# Redesigning a Minibinder Against a RelE/ParE-Family Toxin

The target is a RelE/ParE-family toxin from Alphaproteobacteria, possibly a single domain of it. Such toxins are the harmful half of bacterial toxin-antitoxin pairs.

Target sequence: MTRALKFRPAARRNVKRLAVFLGEAPESIADALIRKLENETDRLRRTPFIGRPLRDTPLREWITRYGRSAYVIRYTVSDKAVTIVRLWHGKENRPR

The site lies mostly on target helices. Val15, Ala19, Val20, Ala30 and Ile34 give it a greasy core. Around them sit basic Arg12, Lys16 and Arg45 and acidic Asp31 and Glu38, while Leu5, Lys6 and Phe7 add a strand. The binder is an 80-residue minibinder that meets this site with its helices 2 and 3 and the loop at its C-terminal end.

Starting binder sequence: MSEEVKEMVKELKEIQQKFMKRAEKGEANRKDREEFRKEFKELFIKIMESIPSEKERKKVIEMLIGELLDAVFIFLSHPQ

Structure prediction before any mutation:
């Protein structure tokens, strides 16, 4: 069985804030951001260990691009699930 | 927000909830997802055209983007 994909509440808020912060038109959100999320979650579902492991934690980070910016997806992997913990702009301070 | 806009927002939420129920059951394939996005976009544009104030449009955009993404989080959690 493939791993389940989950978003923690903080990650959901991160994506919502990102969409609003970018100021994109609704049609762009529906086409571009959603397709990007589909592609990245598919990638993490199929190859969950491609993200860089963070020392002394169960977390991994995967860096991707959206528009002209880099974004970091912080997630965990278990036997049953890939869980998206946070997502943020790569030039921002890292959340703790 | 006018009563007409409130009715359109209610309609959009109903479209989203119907799609979410199907997605939770694994019954929303790729074509269903594209159809949902098209219906959502068409109604969203009508809502925006019906709100004259930029301040009010921004608030409605934030709410509707949240609704759209909530459906997407369900869909991504139950692929098909």
């Amino acid at each position: 069985m493939t791993r389940a994909l989950k978003f923690r509440p903080a990650a959901r808020r991160n994506v919502k804030r990102l969409a609003v912060f970018l100021g994109e038109a609704p049609e762009s959100i529906a086409d571009a951001l959603i397709r990007k999320l589909e592609n990245e979650t598919d990638r993490l579902r199929r190859t969950p260990f491609i993200g860089r492991p963070l020392r002394d934690t169960p977390l991994r980070e995967w860096i991707t691009r959206y528009g002209r910016s880099a974004y970091v997806i912080r997630y965990t992997v278990s036997d049953k699930a890939v869980t998206i913990v946070r997502l943020w702009h790569g030039k921002e301070n890292r959340p703790r | 927000m006018s009563e007409e806009v409130k009715e359109m927002v209610k309609e959009l939420k109903e479209i989203q909830q119907k799609f979410m129920k199907r997605a939770e059951k694994g019954e929303a394939n790729r074509k269903d997802r594209e159809e949902f996005r098209k219906e959502f976009k068409e109604l969203f544009i009508k809502i925006m055209e019906s709100i004259p104030s930029e301040k009010e449009r921004k608030k409605v955009i934030e709410m509707l983007i949240g609704e759209l993404l909530d459906a997407v989080f369900i869909f991504l959690s139950h692929p098909q």

Every gain, loss or lack of change described here is a computed estimate, as are the structures; nothing has been measured. "The parent" is the best design so far, beginning with the starting binder.

## Leu68Ala + Phe75Met

Q: Both mutations sit on binder helix 3. One shortens a greasy side chain, and the other swaps an aromatic ring for a flexible chain. How does the variant compare with the parent?

A: It is far inferior by the score, and the parent stays. In the parent, Leu68 packs against target Ala30 and Ile34, and Phe75 against Glu38. The variant has no dependable modelled placement, so its new contacts can't be read. Alanine probably fills less of the greasy surface, but the two mutations aren't separated.

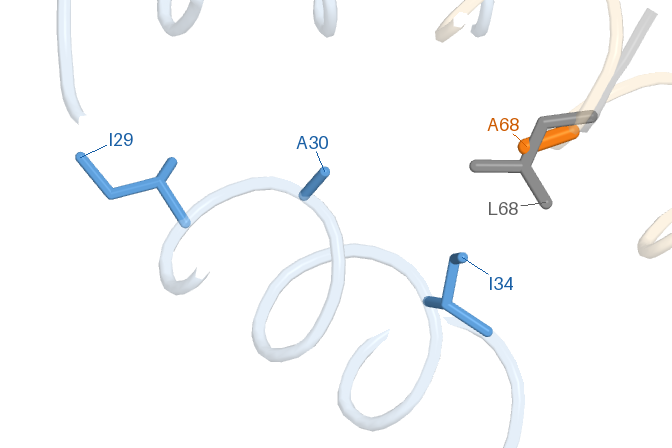
Close-up of Leu68Ala near target Ile29, Ala30 and Ile34, with the old side chain gray, the new one orange and the target's residues blue. Dashes in these pictures mark polar contacts in a single prediction; the description keeps to bonds found in a majority of the models.

## Phe44Ile + Glu62Arg + Gly66Ser + Leu69Glu

Q: Phe44 is on binder helix 2, the other three on helix 3. What happens when all four change?

A: Predicted affinity is far lower, so the parent is kept. Phe44 had packed on target Pro26, Glu62 on Val20, and Leu69 on Val15 and Lys16; Gly66 only grazed Lys16. None of these contacts can be traced in the variant, whose pose is uncertain. A charged Glu69 likely suits Val15 poorly, though the blame can't be assigned.

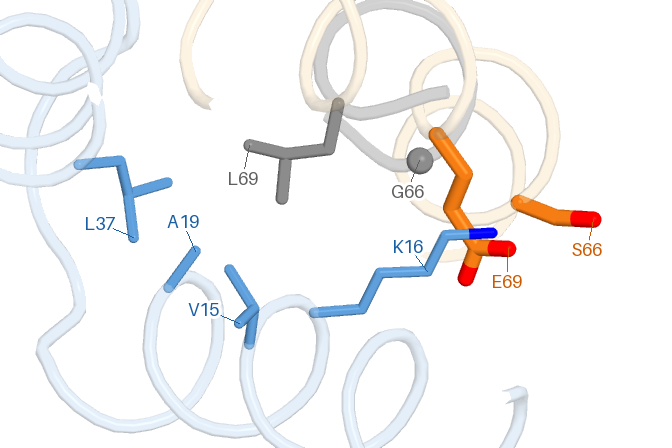
Close-up of Leu69Glu and Gly66Ser near target Val15, Lys16, Ala19 and Leu37, with the variant laid onto the parent's pose.

## Arg37Gln + Ser77Val

Q: Arg37, on helix 2, loses its charge, and Ser77, near the end of helix 3, loses its hydroxyl. Does the binder tolerate both?

A: No, the variant is inferior by a wide margin, and the parent stands. Arg37 forms a salt bridge with target Glu38 and packs on Ile34, but also lies near the like-charged Arg35. The Ser77 side chain hydrogen-bonds to the backbone of Leu5. Valine can't make that bond, which may matter, but the variant's placement is too unsure to show it.

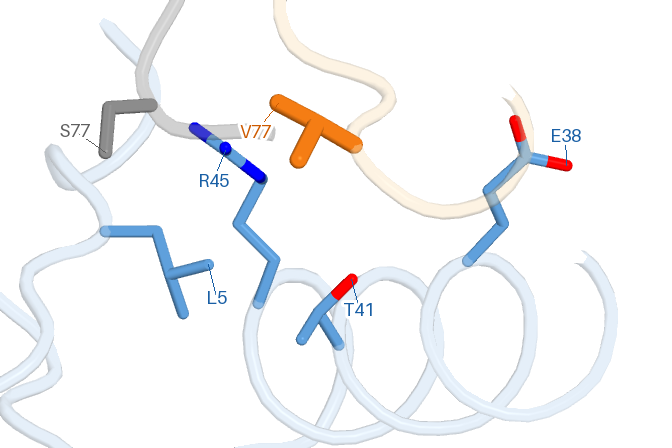
Close-up of Ser77Val near target Leu5, Glu38, Thr41 and Arg45, with the variant laid onto the parent's pose.

## Arg37Ile + Asp70Tyr + Phe75Tyr + Ser77Gln

Q: Here position 37 becomes greasy, while three helix 3 positions change as well. Is the set an improvement?

A: The variant scores far below the parent, which remains. Asp70 forms a salt bridge with target Lys16 in the parent, and tyrosine has no negative charge to replace it, a plausible part of the loss. Phe75's packing on Glu38 and the bonds of Arg37 and Ser77 are also disturbed, and no reliable pose shows what takes their place.

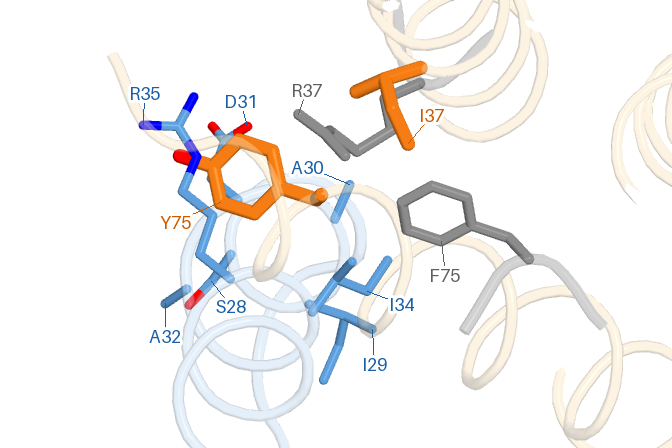
Close-up of Arg37Ile and Phe75Tyr near target Ala30, Asp31, Ile34 and Arg35, with the variant laid onto the parent's pose.

## Arg37His + Lys41Gly + Leu68Val + Ser77Gly

Q: Two helix 2 and two helix 3 side chains change, mostly to smaller ones. What does the model make of it?

A: Predicted affinity falls steeply, and the parent is retained. Lys41 had packed on target Glu27 and paired with Asp31. Glycine has no side chain to do either, a likely cost. Leu68, Arg37 and Ser77 change too, so the shares are unknown, and the variant's position on the target is unclear.

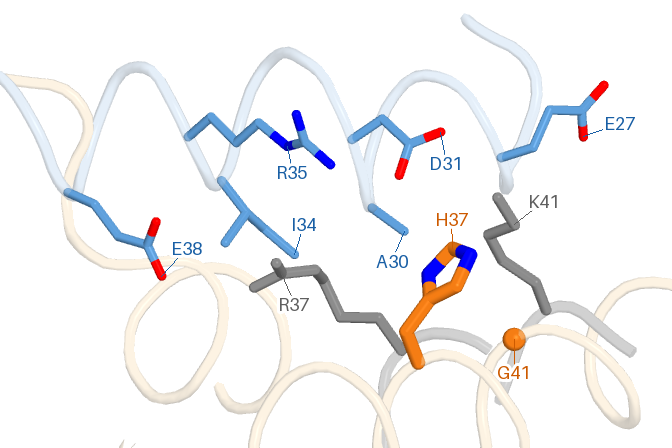
Close-up of Arg37His and Lys41Gly near target Glu27, Asp31, Arg35 and Glu38, with the variant laid onto the parent's pose.

## Phe73Thr

Q: A single mutation on helix 3 replaces an aromatic ring with a small, partly polar side chain. How much hangs on it?

A: A great deal: the variant is far inferior by the score, and the parent stays. Phe73 packs on target Phe7, Arg12 and Val15. Threonine is probably too small to cover all three, and the model finds no trustworthy pose for it. With only one mutation, the drop belongs to this position.

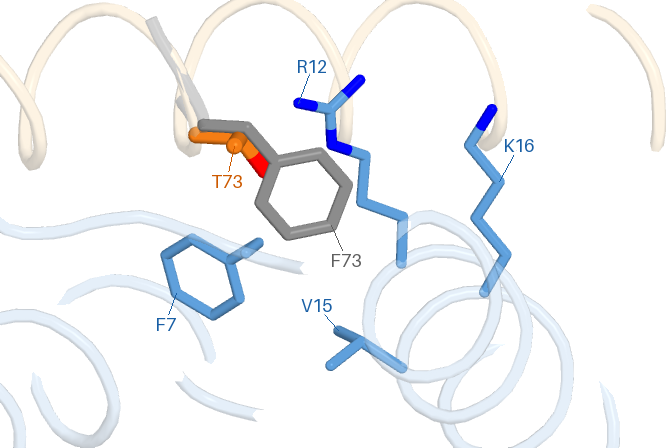
Close-up of Phe73Thr near target Phe7, Arg12, Val15 and Lys16, with the variant laid onto the parent's pose.

## Glu62Arg

Q: This helix 3 mutation, seen earlier within a group, now stands alone. What does reversing the charge do?

A: The result is again much lower predicted affinity, and the parent holds. Glu62's listed contact is packing on target Val20, and the variant's own contacts can't be resolved. That one contact doesn't explain so large a fall, but the test does show that arginine at 62 is costly by itself.

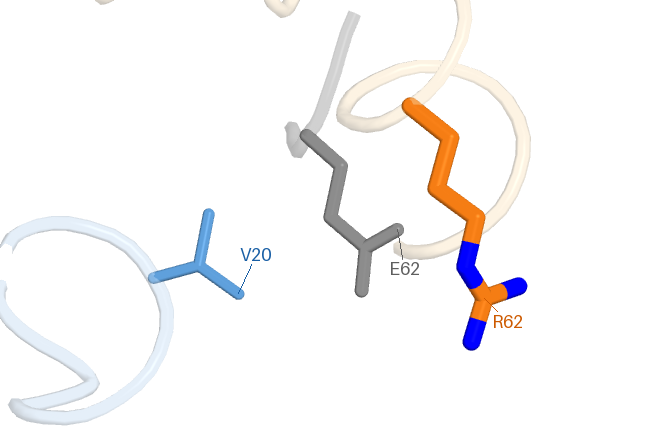
Close-up of Glu62Arg near target Val20, with the variant laid onto the parent's pose.

## Phe44Pro + Leu68Val + Leu69Tyr + Leu76Lys

Q: Proline enters helix 2, and three helix 3 leucines are replaced. Where does that leave the design?

A: Well behind the parent by the score, so nothing is carried forward. The leucines had covered target Ala30 and Ile34, Val15 and Lys16, and Phe7 and Glu38, while Phe44 covered Pro26. Proline tends to disrupt helices, which may contribute, but four mutations share the result and no firm pose emerges.

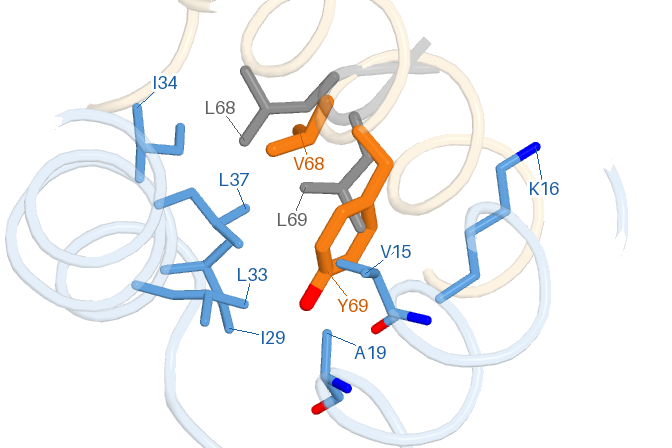
Close-up of Leu69Tyr and Leu68Val near target Val15, Lys16, Ile34 and Leu37, with the variant laid onto the parent's pose.

## Arg37Ile

Q: The helix 2 mutation to isoleucine is now tried without companions. Does giving up a charged side chain pay?

A: Yes, the variant is far superior by the score and becomes the new parent. Arg37's packing on target Ile34 and salt bridge with Glu38 disappear, as does its closeness to like-charged Arg35; Ile37 packs on Ala30 instead. Greasy contact without charge repulsion may outweigh the lost salt bridge. Phe75 also loses its packing on Glu38.

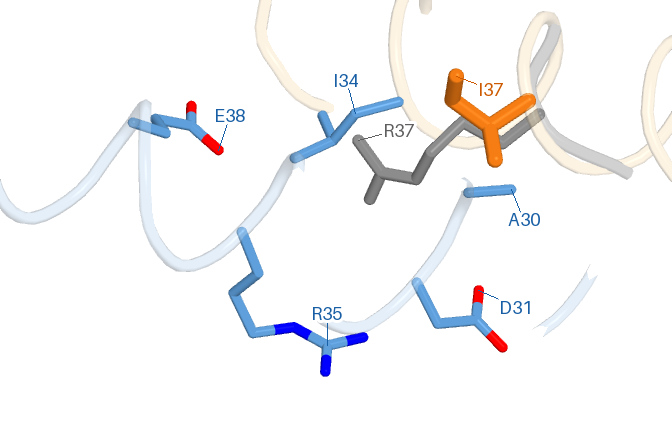
Close-up of Arg37Ile near target Ala30, Ile34, Arg35 and Glu38.

## Ile65Leu + Phe73Tyr

Q: Both helix 3 mutations are conservative: one greasy chain is reshaped, and one ring gains a hydroxyl. Is the parent's fit preserved?

A: Apparently not, as predicted affinity is far lower and the parent remains. Ile65 packs on target Ile29, and Phe73 on Phe7, Arg12, Val15 and Lys16. Tyrosine's added polar group may fit badly among these, but Ile65Leu could equally be at fault, and the pose is unreliable.

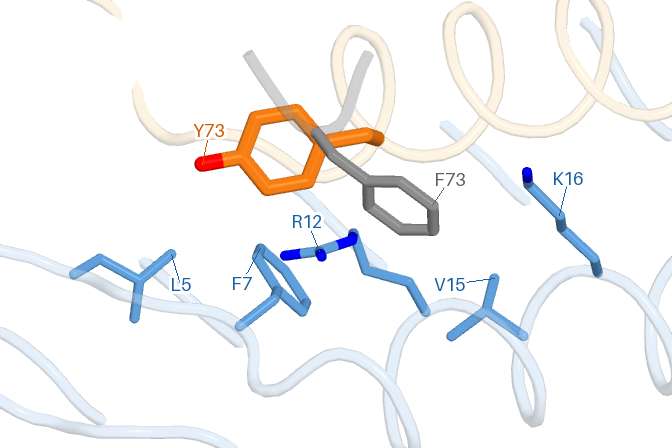
Close-up of Phe73Tyr near target Phe7, Arg12, Val15 and Lys16, with the variant laid onto the parent's pose.

## Lys41Gln + Met48Phe + Glu62Ala + Phe73Leu

Q: Two mutations fall on helix 2 and two on helix 3, and two of them remove charges. What is the net effect?

A: The variant is far inferior by the score, and the parent stays, though this time the contacts are readable. Gln41 keeps a hydrogen bond to target Asp31 but not the salt bridge. Phe48 gains Pro26, and Ala62 touches Ala19 and Val20. Leu73 trades Lys16 for Leu37, and Ser77 loses its bond to Leu5. The missing charge pair may hurt, but the cause isn't isolated.

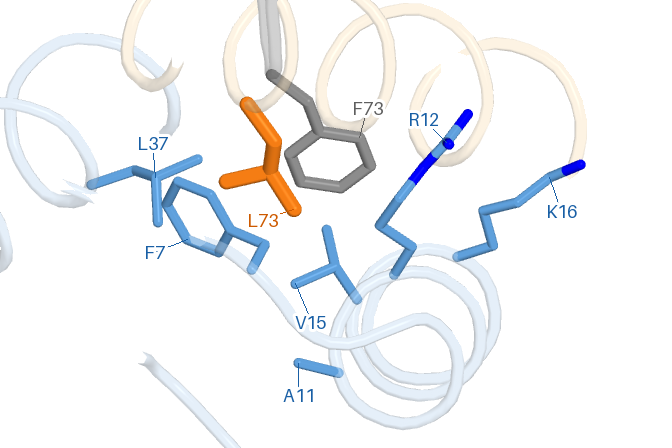
Close-up of Phe73Leu near target Phe7, Arg12, Val15, Lys16 and Leu37.

## Glu62Asp + Leu69Val + Asp70Gly + Leu76Ile

Q: Four helix 3 side chains become smaller or change shape. Do such modest swaps matter?

A: Together they do: predicted affinity drops sharply, and the parent is kept. Asp70 pairs with target Lys16, and glycine can't, which is one likely loss. Leu69 and Leu76 had packed on Val15 and Lys16, and on Phe7, Leu37 and Glu38. The variant settles into no clear pose, so the individual effects stay hidden.

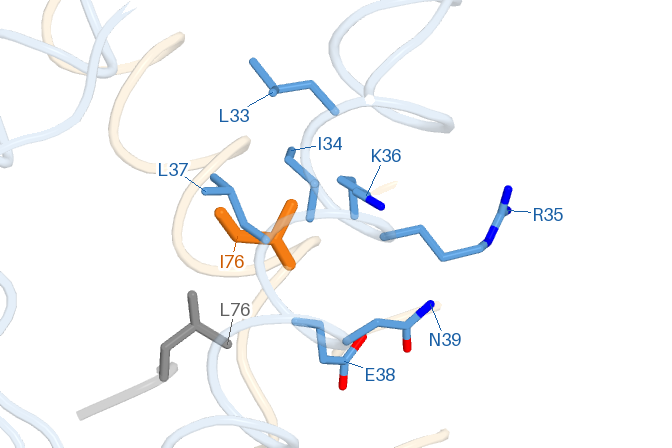
Close-up of Leu76Ile near target Ile34, Leu37 and Glu38, with the variant laid onto the parent's pose.

## Phe75Arg + Leu76Lys

Q: Two neighboring greasy residues late in helix 3 become positively charged. Can the site accept them?

A: The variant is much inferior by the score, leaving the parent in place. Leu76 packs on target Phe7, Leu37 and Glu38, and its backbone hydrogen-bonds to Arg45; Phe75 only brushes Glu38. New positive charge near Arg45 is probably unwelcome, but the pair is tested together and without a settled pose.

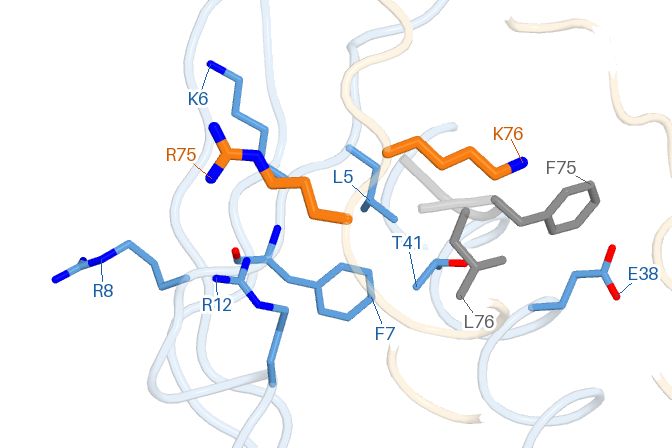
Close-up of Leu76Lys and Phe75Arg near target Phe7, Arg12 and Glu38, with the variant laid onto the parent's pose.

## Ser77Glu + Gln80Met

Q: Ser77 gains length and negative charge, while the final loop residue turns greasy. Is this a better end to the binder?

A: It is: the variant is plainly superior by the score, and both mutations carry forward. Ser77's bond to the Leu5 backbone gives way to packing on target Lys6 and Phe7, a side-chain bond to the Phe7 backbone, and a salt bridge with Arg12. That charge match probably helps. Residue 80 has no steady contact before or after, though its effect isn't tested separately.

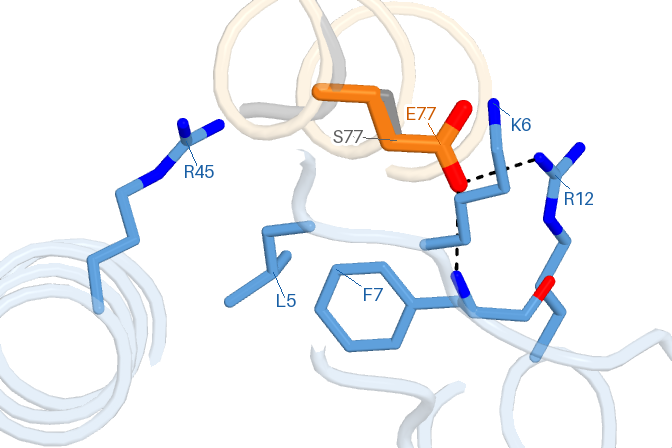
Close-up of Ser77Glu near target Leu5, Lys6, Phe7 and Arg12.

## Ser2His + Leu12Phe + Arg33Lys + Gly66Asn

Q: These mutations are spread over the first loop and all three helices. Does the parent gain from them?

A: Predicted affinity is higher, a plain gain, and all four are kept. Lys33 retains the salt bridge with target Glu38, while Asn66 packs on Lys16, which Gly66 hardly reached, perhaps because glycine has no side chain. Residues 2 and 12 show no steady contact. Ile37 now also packs on Ile34, and Phe40 on Pro26. Which mutation matters most is unknown.

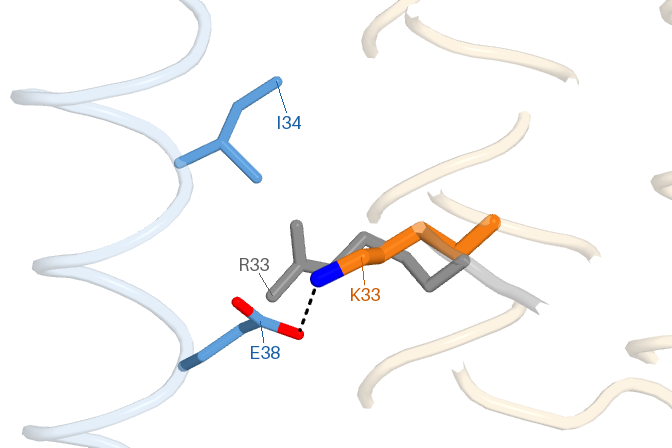
Close-up of Arg33Lys near target Ile34 and Glu38.

## Ile37Tyr + Pro79Ser

Q: Position 37 on helix 2 becomes aromatic, and the loop's Pro79 becomes small and polar. Is either swap worth having?

A: As a pair, no: the variant is inferior by the score, though less drastically than many, and the parent stays. Tyr37 keeps target Ile34 and gains a hydrogen bond to Glu38 but loses Ala30. Ser79 scarcely meets Arg45, which Pro79 had packed against, and Leu76's backbone bond to Arg45 goes too. The weaker hold on Arg45 may contribute.

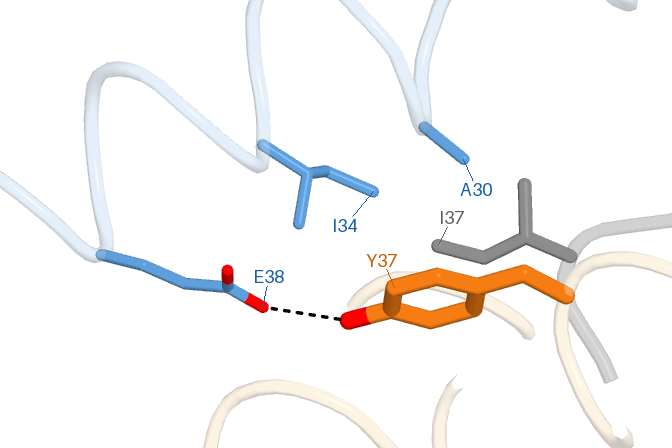
Close-up of Ile37Tyr near target Ala30, Ile34 and Glu38.

## His78Asp

Q: A lone mutation puts a negative charge in the C-terminal loop. Does it help?

A: Predicted affinity is far lower, so the parent remains. Residue 78 only skims target Arg45 both before and after. Elsewhere, Lys33 loses packing on Glu38 and Ile37 loses Ile34, while Lys41 gains Glu27 and Leu76 gains Leu37. These mixed shifts don't explain the size of the drop.

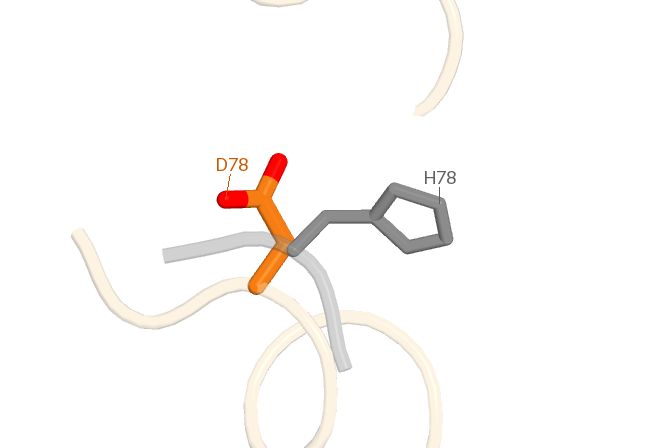
Close-up of His78Asp, with no target residue close enough to be drawn.

## Lys41Arg + Phe73Ala

Q: One mutation keeps a positive charge on helix 2, and the other strips the ring from position 73 on helix 3. How does the pair fare?

A: It is far inferior by the score, and the parent is unchanged. Lys41 packs on target Ala30 and pairs with Asp31; Phe73 packs on Phe7, Arg12, Val15 and Lys16. Alanine likely leaves much of that surface uncovered, but Lys41Arg may also contribute, and the pose is indefinite.

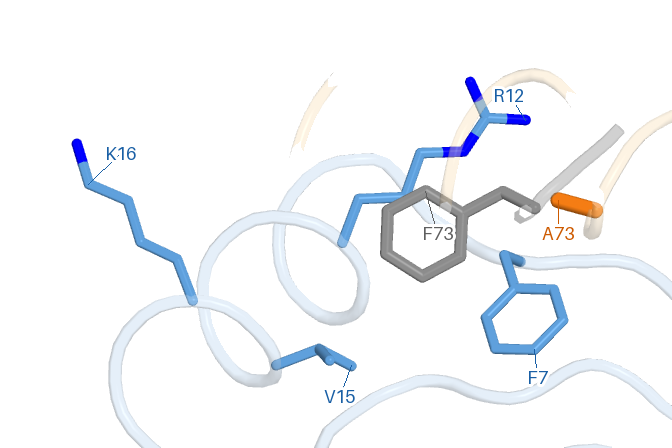
Close-up of Phe73Ala near target Phe7, Arg12, Val15 and Lys16.

## The best design

The overall best is the parent that now stands, carrying Arg37Ile, Ser77Glu + Gln80Met, and Ser2His + Leu12Phe + Arg33Lys + Gly66Asn. Its predicted affinity is far higher than the starting binder's.

Final binder sequence: MHEEVKEMVKEFKEIQQKFMKRAEKGEANRKDKEEFIKEFKELFIKIMESIPSEKERKKVIEMLINELLDAVFIFLEHPM

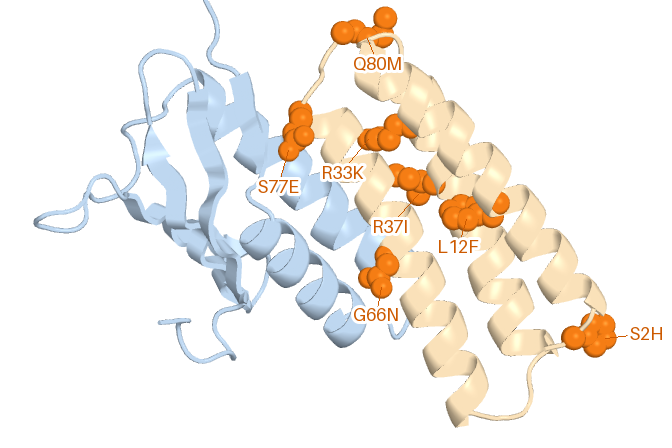
The whole final complex, with the target pale blue, the binder pale orange and the side chains that differ from the start shown as orange spheres.

## What this target wants from a binder

The predictions favor a greasy helix 2 and helix 3 framed by well-placed charges. The clearest lesson is at position 37, where isoleucine alone beats arginine beside target Ala30 and Ile34; tyrosine looks worse, but only alongside Pro79Ser. Position 73 appears to need phenylalanine against Phe7, Arg12, Val15 and Lys16. Threonine fails alone, and tyrosine, leucine and alanine fail in company.

Leucines at 68, 69 and 76 and phenylalanine at 44 cover the greasy surface, and every variant replacing them falls short, always with other mutations present. Among the charges, the predictions favor a negative residue at 77 for Arg12, aspartate at 70 for Lys16, and lysine at 41 for Asp31 and at 33 for Glu38, though none of these is tested alone.

What to avoid is firmest for arginine at 62 and aspartate at 78, each costly by itself for reasons the contacts leave open. Small or polar replacements in the greasy core, and added positive charge near Arg45, also look unpromising, with less certainty.